Scientist: How does a nanobody grip a site that mixes charged side chains, aromatic rings and exposed backbone? The target is a bacterial glutaredoxin.

Target sequence: MTPKIEVYTTKTCPYCVRAKALLKSRSIAFQEITIDPNDDLQWDALERRSGMQTVPQIFVDGKILGGYTDLADLDARDRLESLKAG

Starting nanobody: AVQLQASGGGFVQPGGSLRLSCAASGFTVSYAYMNWFRQAPGKEREFVSEIRRYDGSTYYADSVKGRFTISRDNSKNTVYLQMNSLRAEDTATYYCAKVLLIAEGLPPEYYWGQGTQVTVSS

Modelled complex:
Amino acid sequence: MTPKIEVYTTKTCPYCVRAKALLKSRSIAFQEITIDPNDDLQWDALERRSGMQTVPQIFVDGKILGGYTDLADLDARDRLESLKAG
Amino acid sequence: AVQLQASGGGFVQPGGSLRLSCAASGFTVSYAYMNWFRQAPGKEREFVSEIRRYDGSTYYADSVKGRFTISRDNSKNTVYLQMNSLRAEDTATYYCAKVLLIAEGLPPEYYWGQGTQVTVSS
């Protein structure tokens, strides 16, 4: 089954751009959710779900994977194949 | 619109106490990370204290631990900084700030209030 991948971003976020580009380069489908920096309720809900304060935040089937650096580390170790459908 | 109104600064002798207030409007303080910073003449603005959204976890710069206490009153939408055992080195303009955004690889973004002057002198 194809895992559901969500990427939480803001409009001005260089590492968000890098994260999306990396996923696209590996043919990994994802849904982008753009956060308004001024929407405190949305930030609170996101942090309670993930334990992270920063963007990007990448979720796999509802579980936090991490940010861009976590994604890039997995990619460098050839560990992203499971994010594509089997 | 977000507004932050800091007050409570003044002159105090070493060993004295002051309480700063930061009244907020345009957002709810319990849903935000709220910070105090200070800036002495000729120095960079420096972190003093933070109170985190919801559970109210608090963090302090090493230079103020045990002497300063950040708190909030959600019914007044106000953050406080209780400053005890004040020293000459605490002399600075104190700023209340709301954390807006922390993006991986970038410095945090803040919304800044007006400063209030604290002067510790004999």

Colleague: Every structure and binding outcome here comes from computation, and none from measurement. Numbering is sequential along each chain, with no antibody scheme. Each round makes replacements in the best binder so far, the reference.

Scientist: Binder R53, in CDR2, lies against target W43 and D44 and forms a salt bridge with E47. Does R53W enhance binding?

Colleague: No, it is predicted to reduce binding. No reliable pose emerges, perhaps because tryptophan cannot supply the salt bridge.

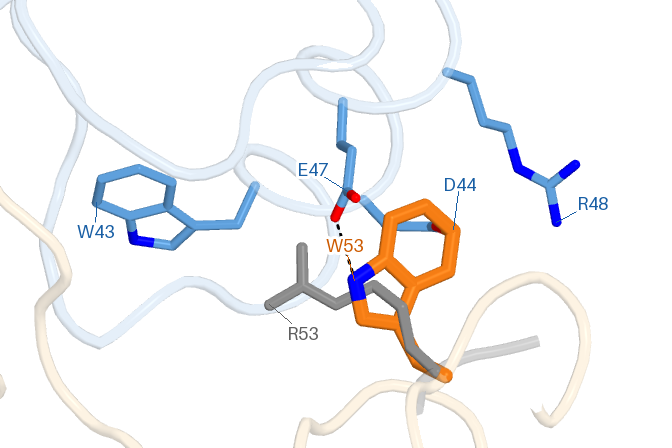
R53W, with the old side chain gray, the new one orange, and target W43, D44, E47 and R48 blue. These views use one predicted model apiece and draw its polar contacts as dashes; the discussion ignores those that don't recur across predictions.

Scientist: Does R53Y, at that same spot, improve binding, or is it a liability?

Colleague: It's a predicted liability. The docking is uncertain, and a hydroxyl is probably a poor substitute for a charge.

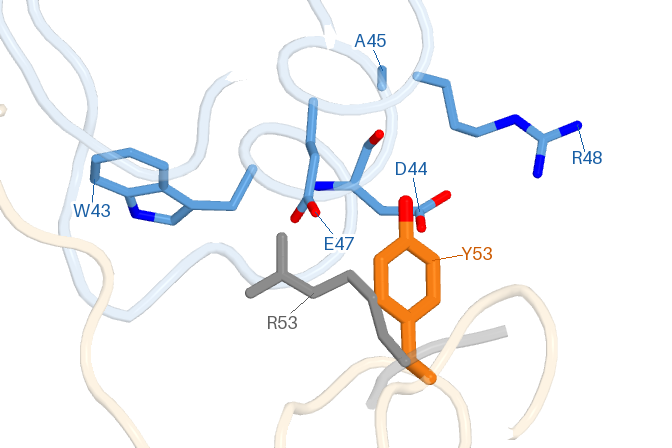
R53Y laid onto the reference pose, beside target W43, D44, A45, E47 and R48.

Scientist: Binder Y31, in CDR1, rests on target L41 and D44. Is Y31F tighter or looser than the reference?

Colleague: Looser, as modelled, with no settled pose. Only the hydroxyl is removed, and the contacts don't explain why it matters.

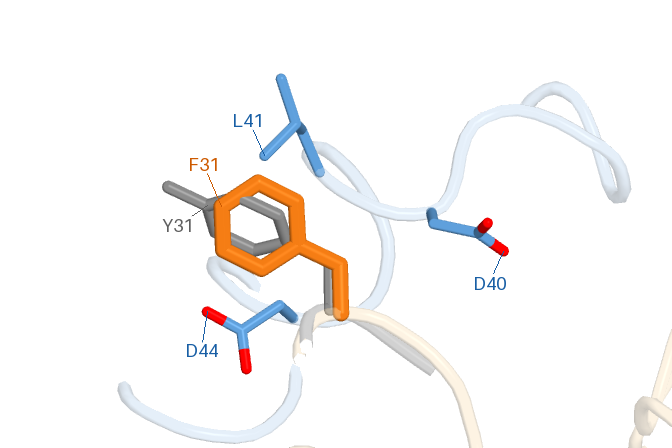
Y31F beside target D40, L41 and D44.

Scientist: Binder E104, in CDR3, touches target Y15, Y68 and T69. It hydrogen-bonds to T69 and the backbone of Y68 and T69, and pairs backbones with target V55. If built, would E104L beat the reference?

Colleague: Probably not; it is expected to fall short. Its placement is unresolved, plausibly because leucine's side chain cannot accept hydrogen bonds.

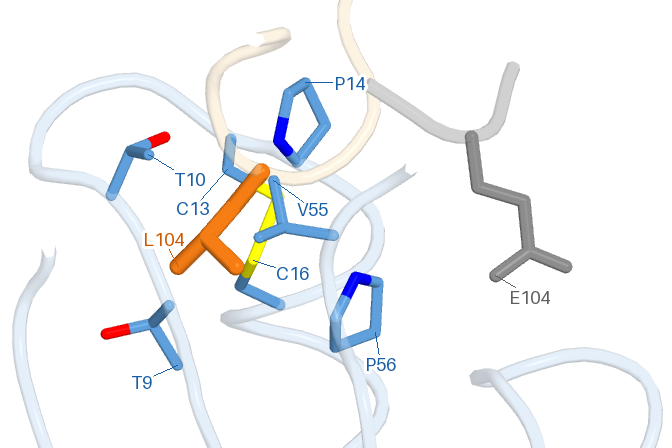
E104L laid onto the reference pose, with target residues including C13, P14 and V55.

Scientist: Back at the bridge to target E47, is R53K worth synthesizing for tighter binding?

Colleague: No, it is predicted to bind worse, with no dependable pose. Lysine keeps the charge, so arginine's flat, multiply hydrogen-bonding tip seems to matter too.

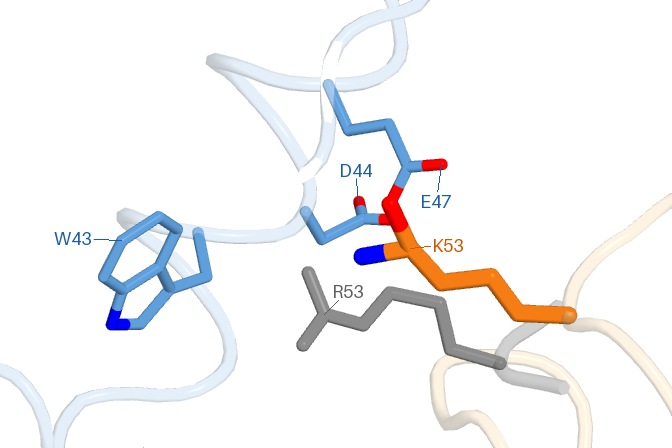
R53K beside target W43, D44 and E47.

Scientist: Does Y31N, replacing the ring against target L41 and D44, enhance binding?

Colleague: No, computed binding drops, and the pose is uncertain. In this reference, neither a plain ring nor a small polar group appears to substitute for tyrosine.

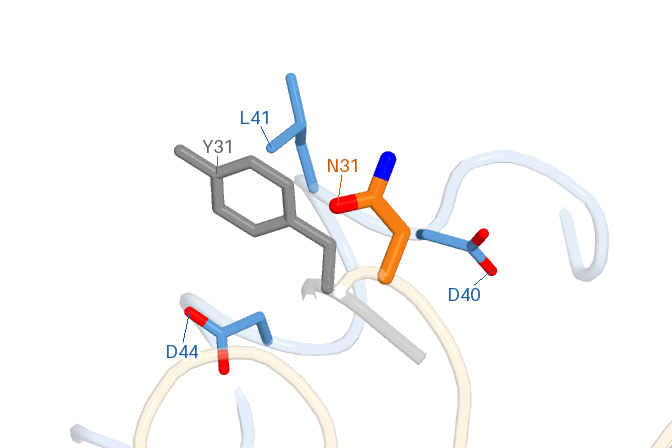
Y31N beside target D40, L41 and D44.

Scientist: Binder Y54, in CDR2, leans on target R48. Is Y54R an improvement or a liability?

Colleague: It improves predicted binding and becomes the reference. Arginine still touches target R48 and adds packing and a salt bridge with D44, which probably outweigh the repulsion between the two arginines.

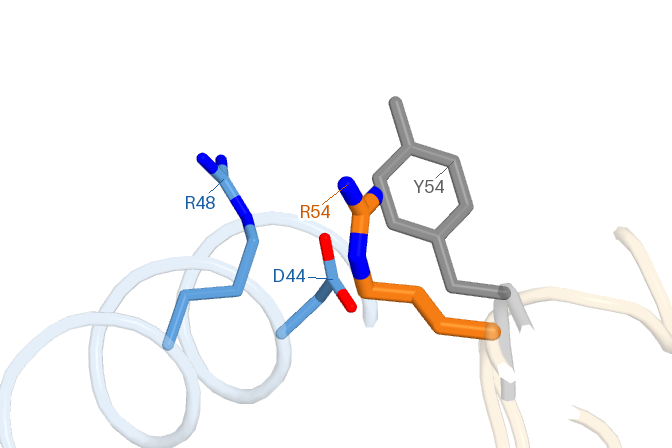
Y54R beside target D44 and R48.

Scientist: Binder R53 keeps its contacts and now also hydrogen-bonds to target W43's backbone. Is R53Y tighter or looser here?

Colleague: Far looser in the prediction, with no credible pose. The neighboring binder R54 apparently cannot cover for the lost arginine.

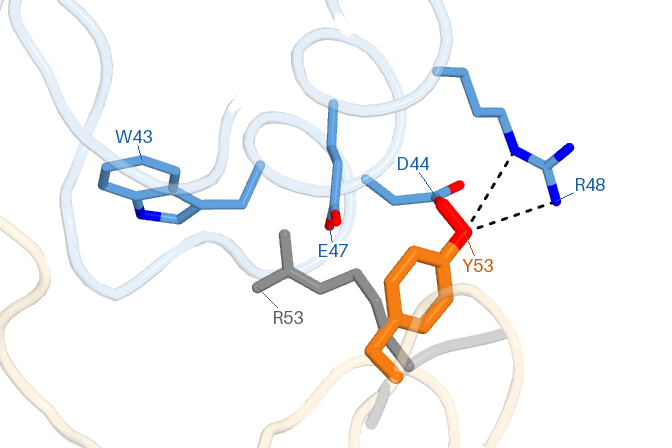
R53Y beside target W43, D44, E47 and R48.

Scientist: Binder R54 bridges to target D44 alongside R48. Would R54E beat the reference?

Colleague: Probably not; it falls short in the model. Glutamate touches target D44, putting two negative charges together. That suggests complementing D44 matters more here than complementing R48.

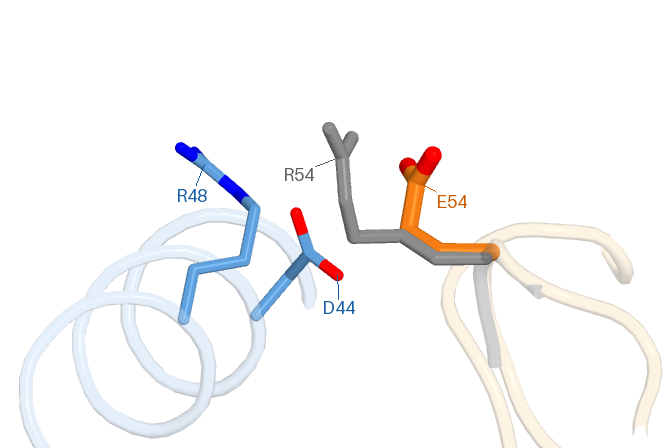
R54E beside target D44 and R48.

Scientist: Binder L100, in CDR3, only grazes target P37, N38 and W43. Is L100R worth synthesizing?

Colleague: Yes, predicted binding is far better, and it is carried forward. Arginine settles against target P37, binder Y111 gains a hydrogen bond to target N38, and binder R54 loses its packing against target D44. Positive charge may suit this acidic neighborhood, but these small shifts don't explain so large a gain.

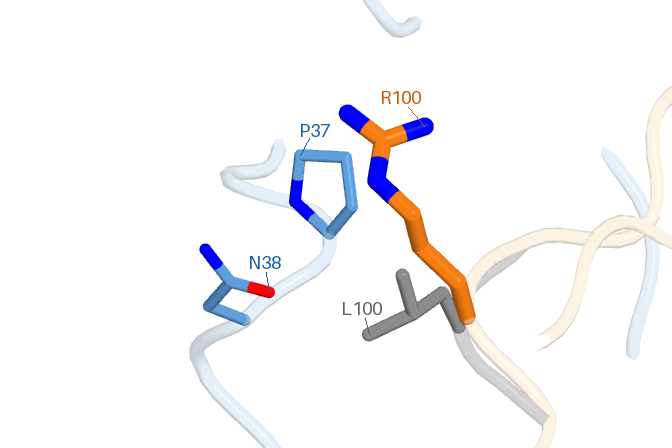
L100R beside target P37 and N38.

Scientist: Binder Y111, in CDR3, now has that bond to target N38. Does Y111N enhance binding?

Colleague: No, predicted binding is about unaltered, so Y111 stays. Asparagine makes no lasting contact, which suggests the bond contributes little.

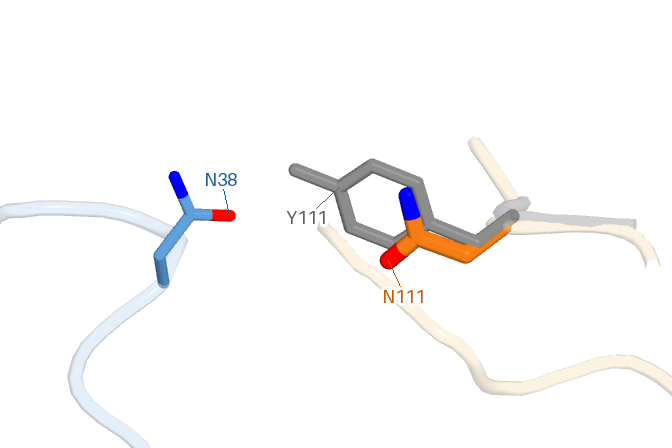
Y111N beside target N38.

Scientist: Binder R52, in CDR2, just brushes target Q53. Does R52H help, or is it a liability?

Colleague: It's a liability, as computed. Histidine finds no stable partner. Losing positive charge near an acidic surface may be the cost, since so faint a contact explains little.

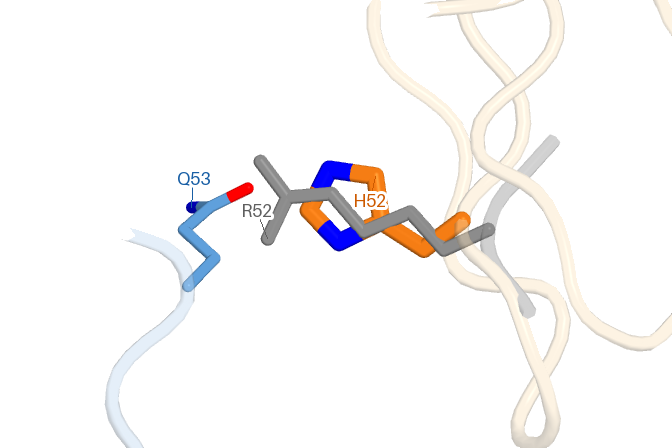
R52H beside target Q53.

Scientist: Binder K98, in CDR3, forms a salt bridge with target D40. Is K98Y tighter or looser?

Colleague: Much looser, by prediction. No trustworthy pose remains, probably because the charge pair is gone.

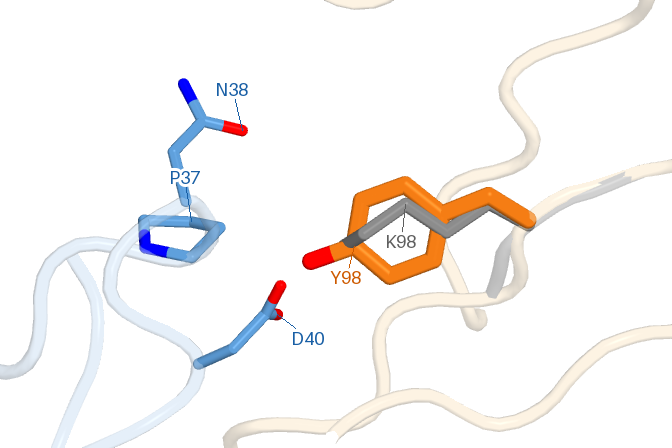
K98Y laid onto the reference pose, beside target P37, N38 and D40.

Scientist: Would K98G, also opposite target D40, beat the reference?

Colleague: Probably not; it is expected to fall far short, again without a clear pose. Both a large and a tiny residue fare badly, pointing to the missing charge more than to crowding.

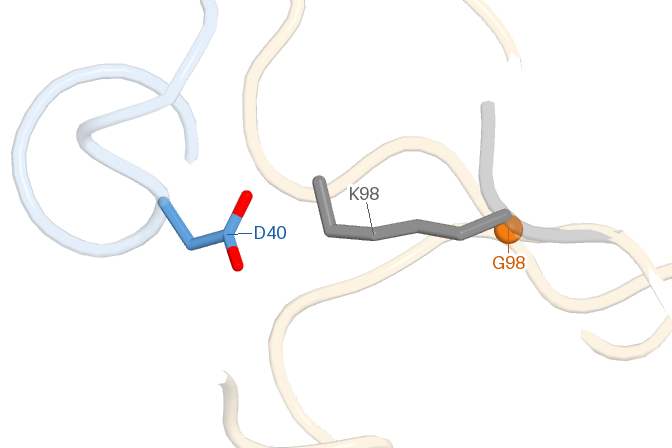
K98G laid onto the reference pose, beside target D40.

Scientist: Binder R53 still meets target W43, D44 and E47. Is R53F worth making?

Colleague: No, it is predicted to bind far worse, and its docking is unresolved. Like the other rings and lysine, phenylalanine presumably lacks the needed combination of charge and shape.

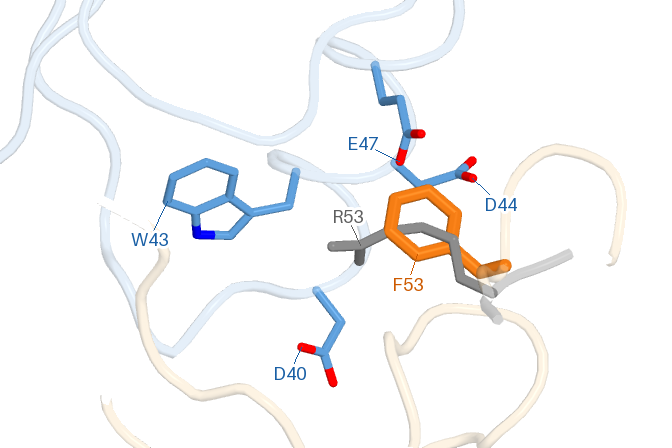
R53F beside target D40, W43, D44 and E47.

Scientist: Binder Y31 rests on target L41 and D44. In CDR3, L101 touches target W43, while I102 lies against target Q53 and T54 and pairs backbones with V55. Does Y31N/L101E/I102R enhance binding?

Colleague: Yes, it enhances predicted binding, and all three are kept. N31 only skims target D40 and L41. E101 retains contact with target W43, and touches and hydrogen-bonds to T10. R102 keeps isoleucine's contacts and adds a hydrogen bond to target Q53, while binder A103 now meets target C13. The new bonds may offset the lost ring, as Y31N alone ranks worse in the starting design, but no single replacement can take the credit.

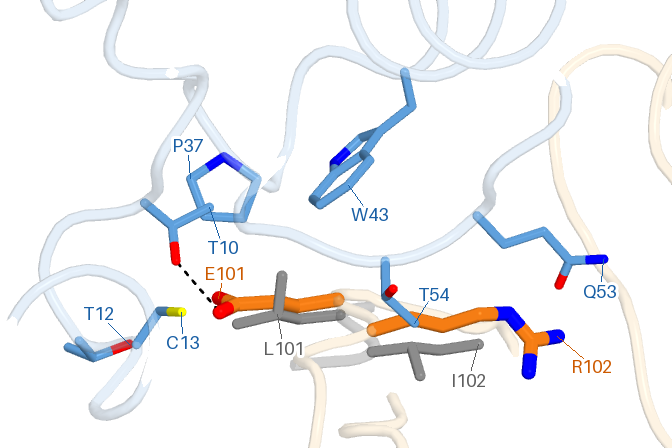
L101E/I102R with target residues including T10, C13, W43, Q53 and T54.

Scientist: Which design is best overall?

Colleague: The one carrying Y31N/Y54R/L100R/L101E/I102R. It ranks far above the start, with a confidently predicted interface.

Its sequence: AVQLQASGGGFVQPGGSLRLSCAASGFTVSNAYMNWFRQAPGKEREFVSEIRRRDGSTYYADSVKGRFTISRDNSKNTVYLQMNSLRAEDTATYYCAKVRERAEGLPPEYYWGQGTQVTVSS

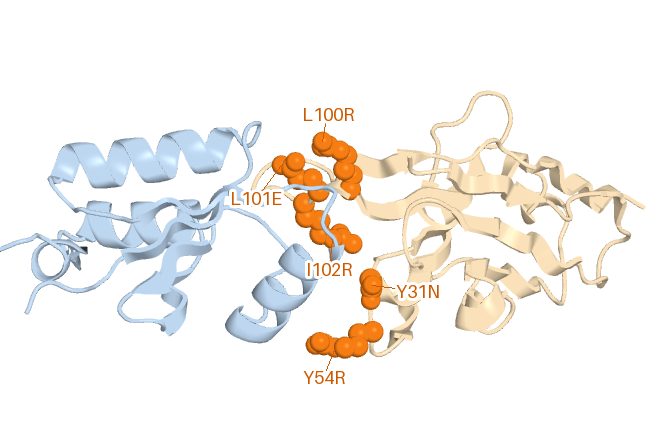
The whole final complex, with the target pale blue, the binder pale orange, and side chains that differ from the start as orange spheres.

Scientist: What does this target want from a binder?

Colleague: The predictions favor positive side chains facing its acidic helix: binder K98 opposite target D40, binder R54 opposite target D44, and binder R53 opposite target E47, which R52 also pairs with in the final design. At binder position 53, they favor arginine specifically.

In CDR3, they favor arginine at 100, against target P37, and glutamate at 104, hydrogen-bonding to target Y68 and T69. The backbone at binder 102 and 104 pairs with target V55. The polar E101 and R102 are supported only as a set with N31. Binder Y33, against target E47 and Q53, and L106, against target P14, also line the interface but are untested.

They disfavor rings or lysine at binder 53, histidine at 52, glutamate at 54, losing the charge at 98, leucine at 104, and phenylalanine or asparagine as a lone replacement at 31.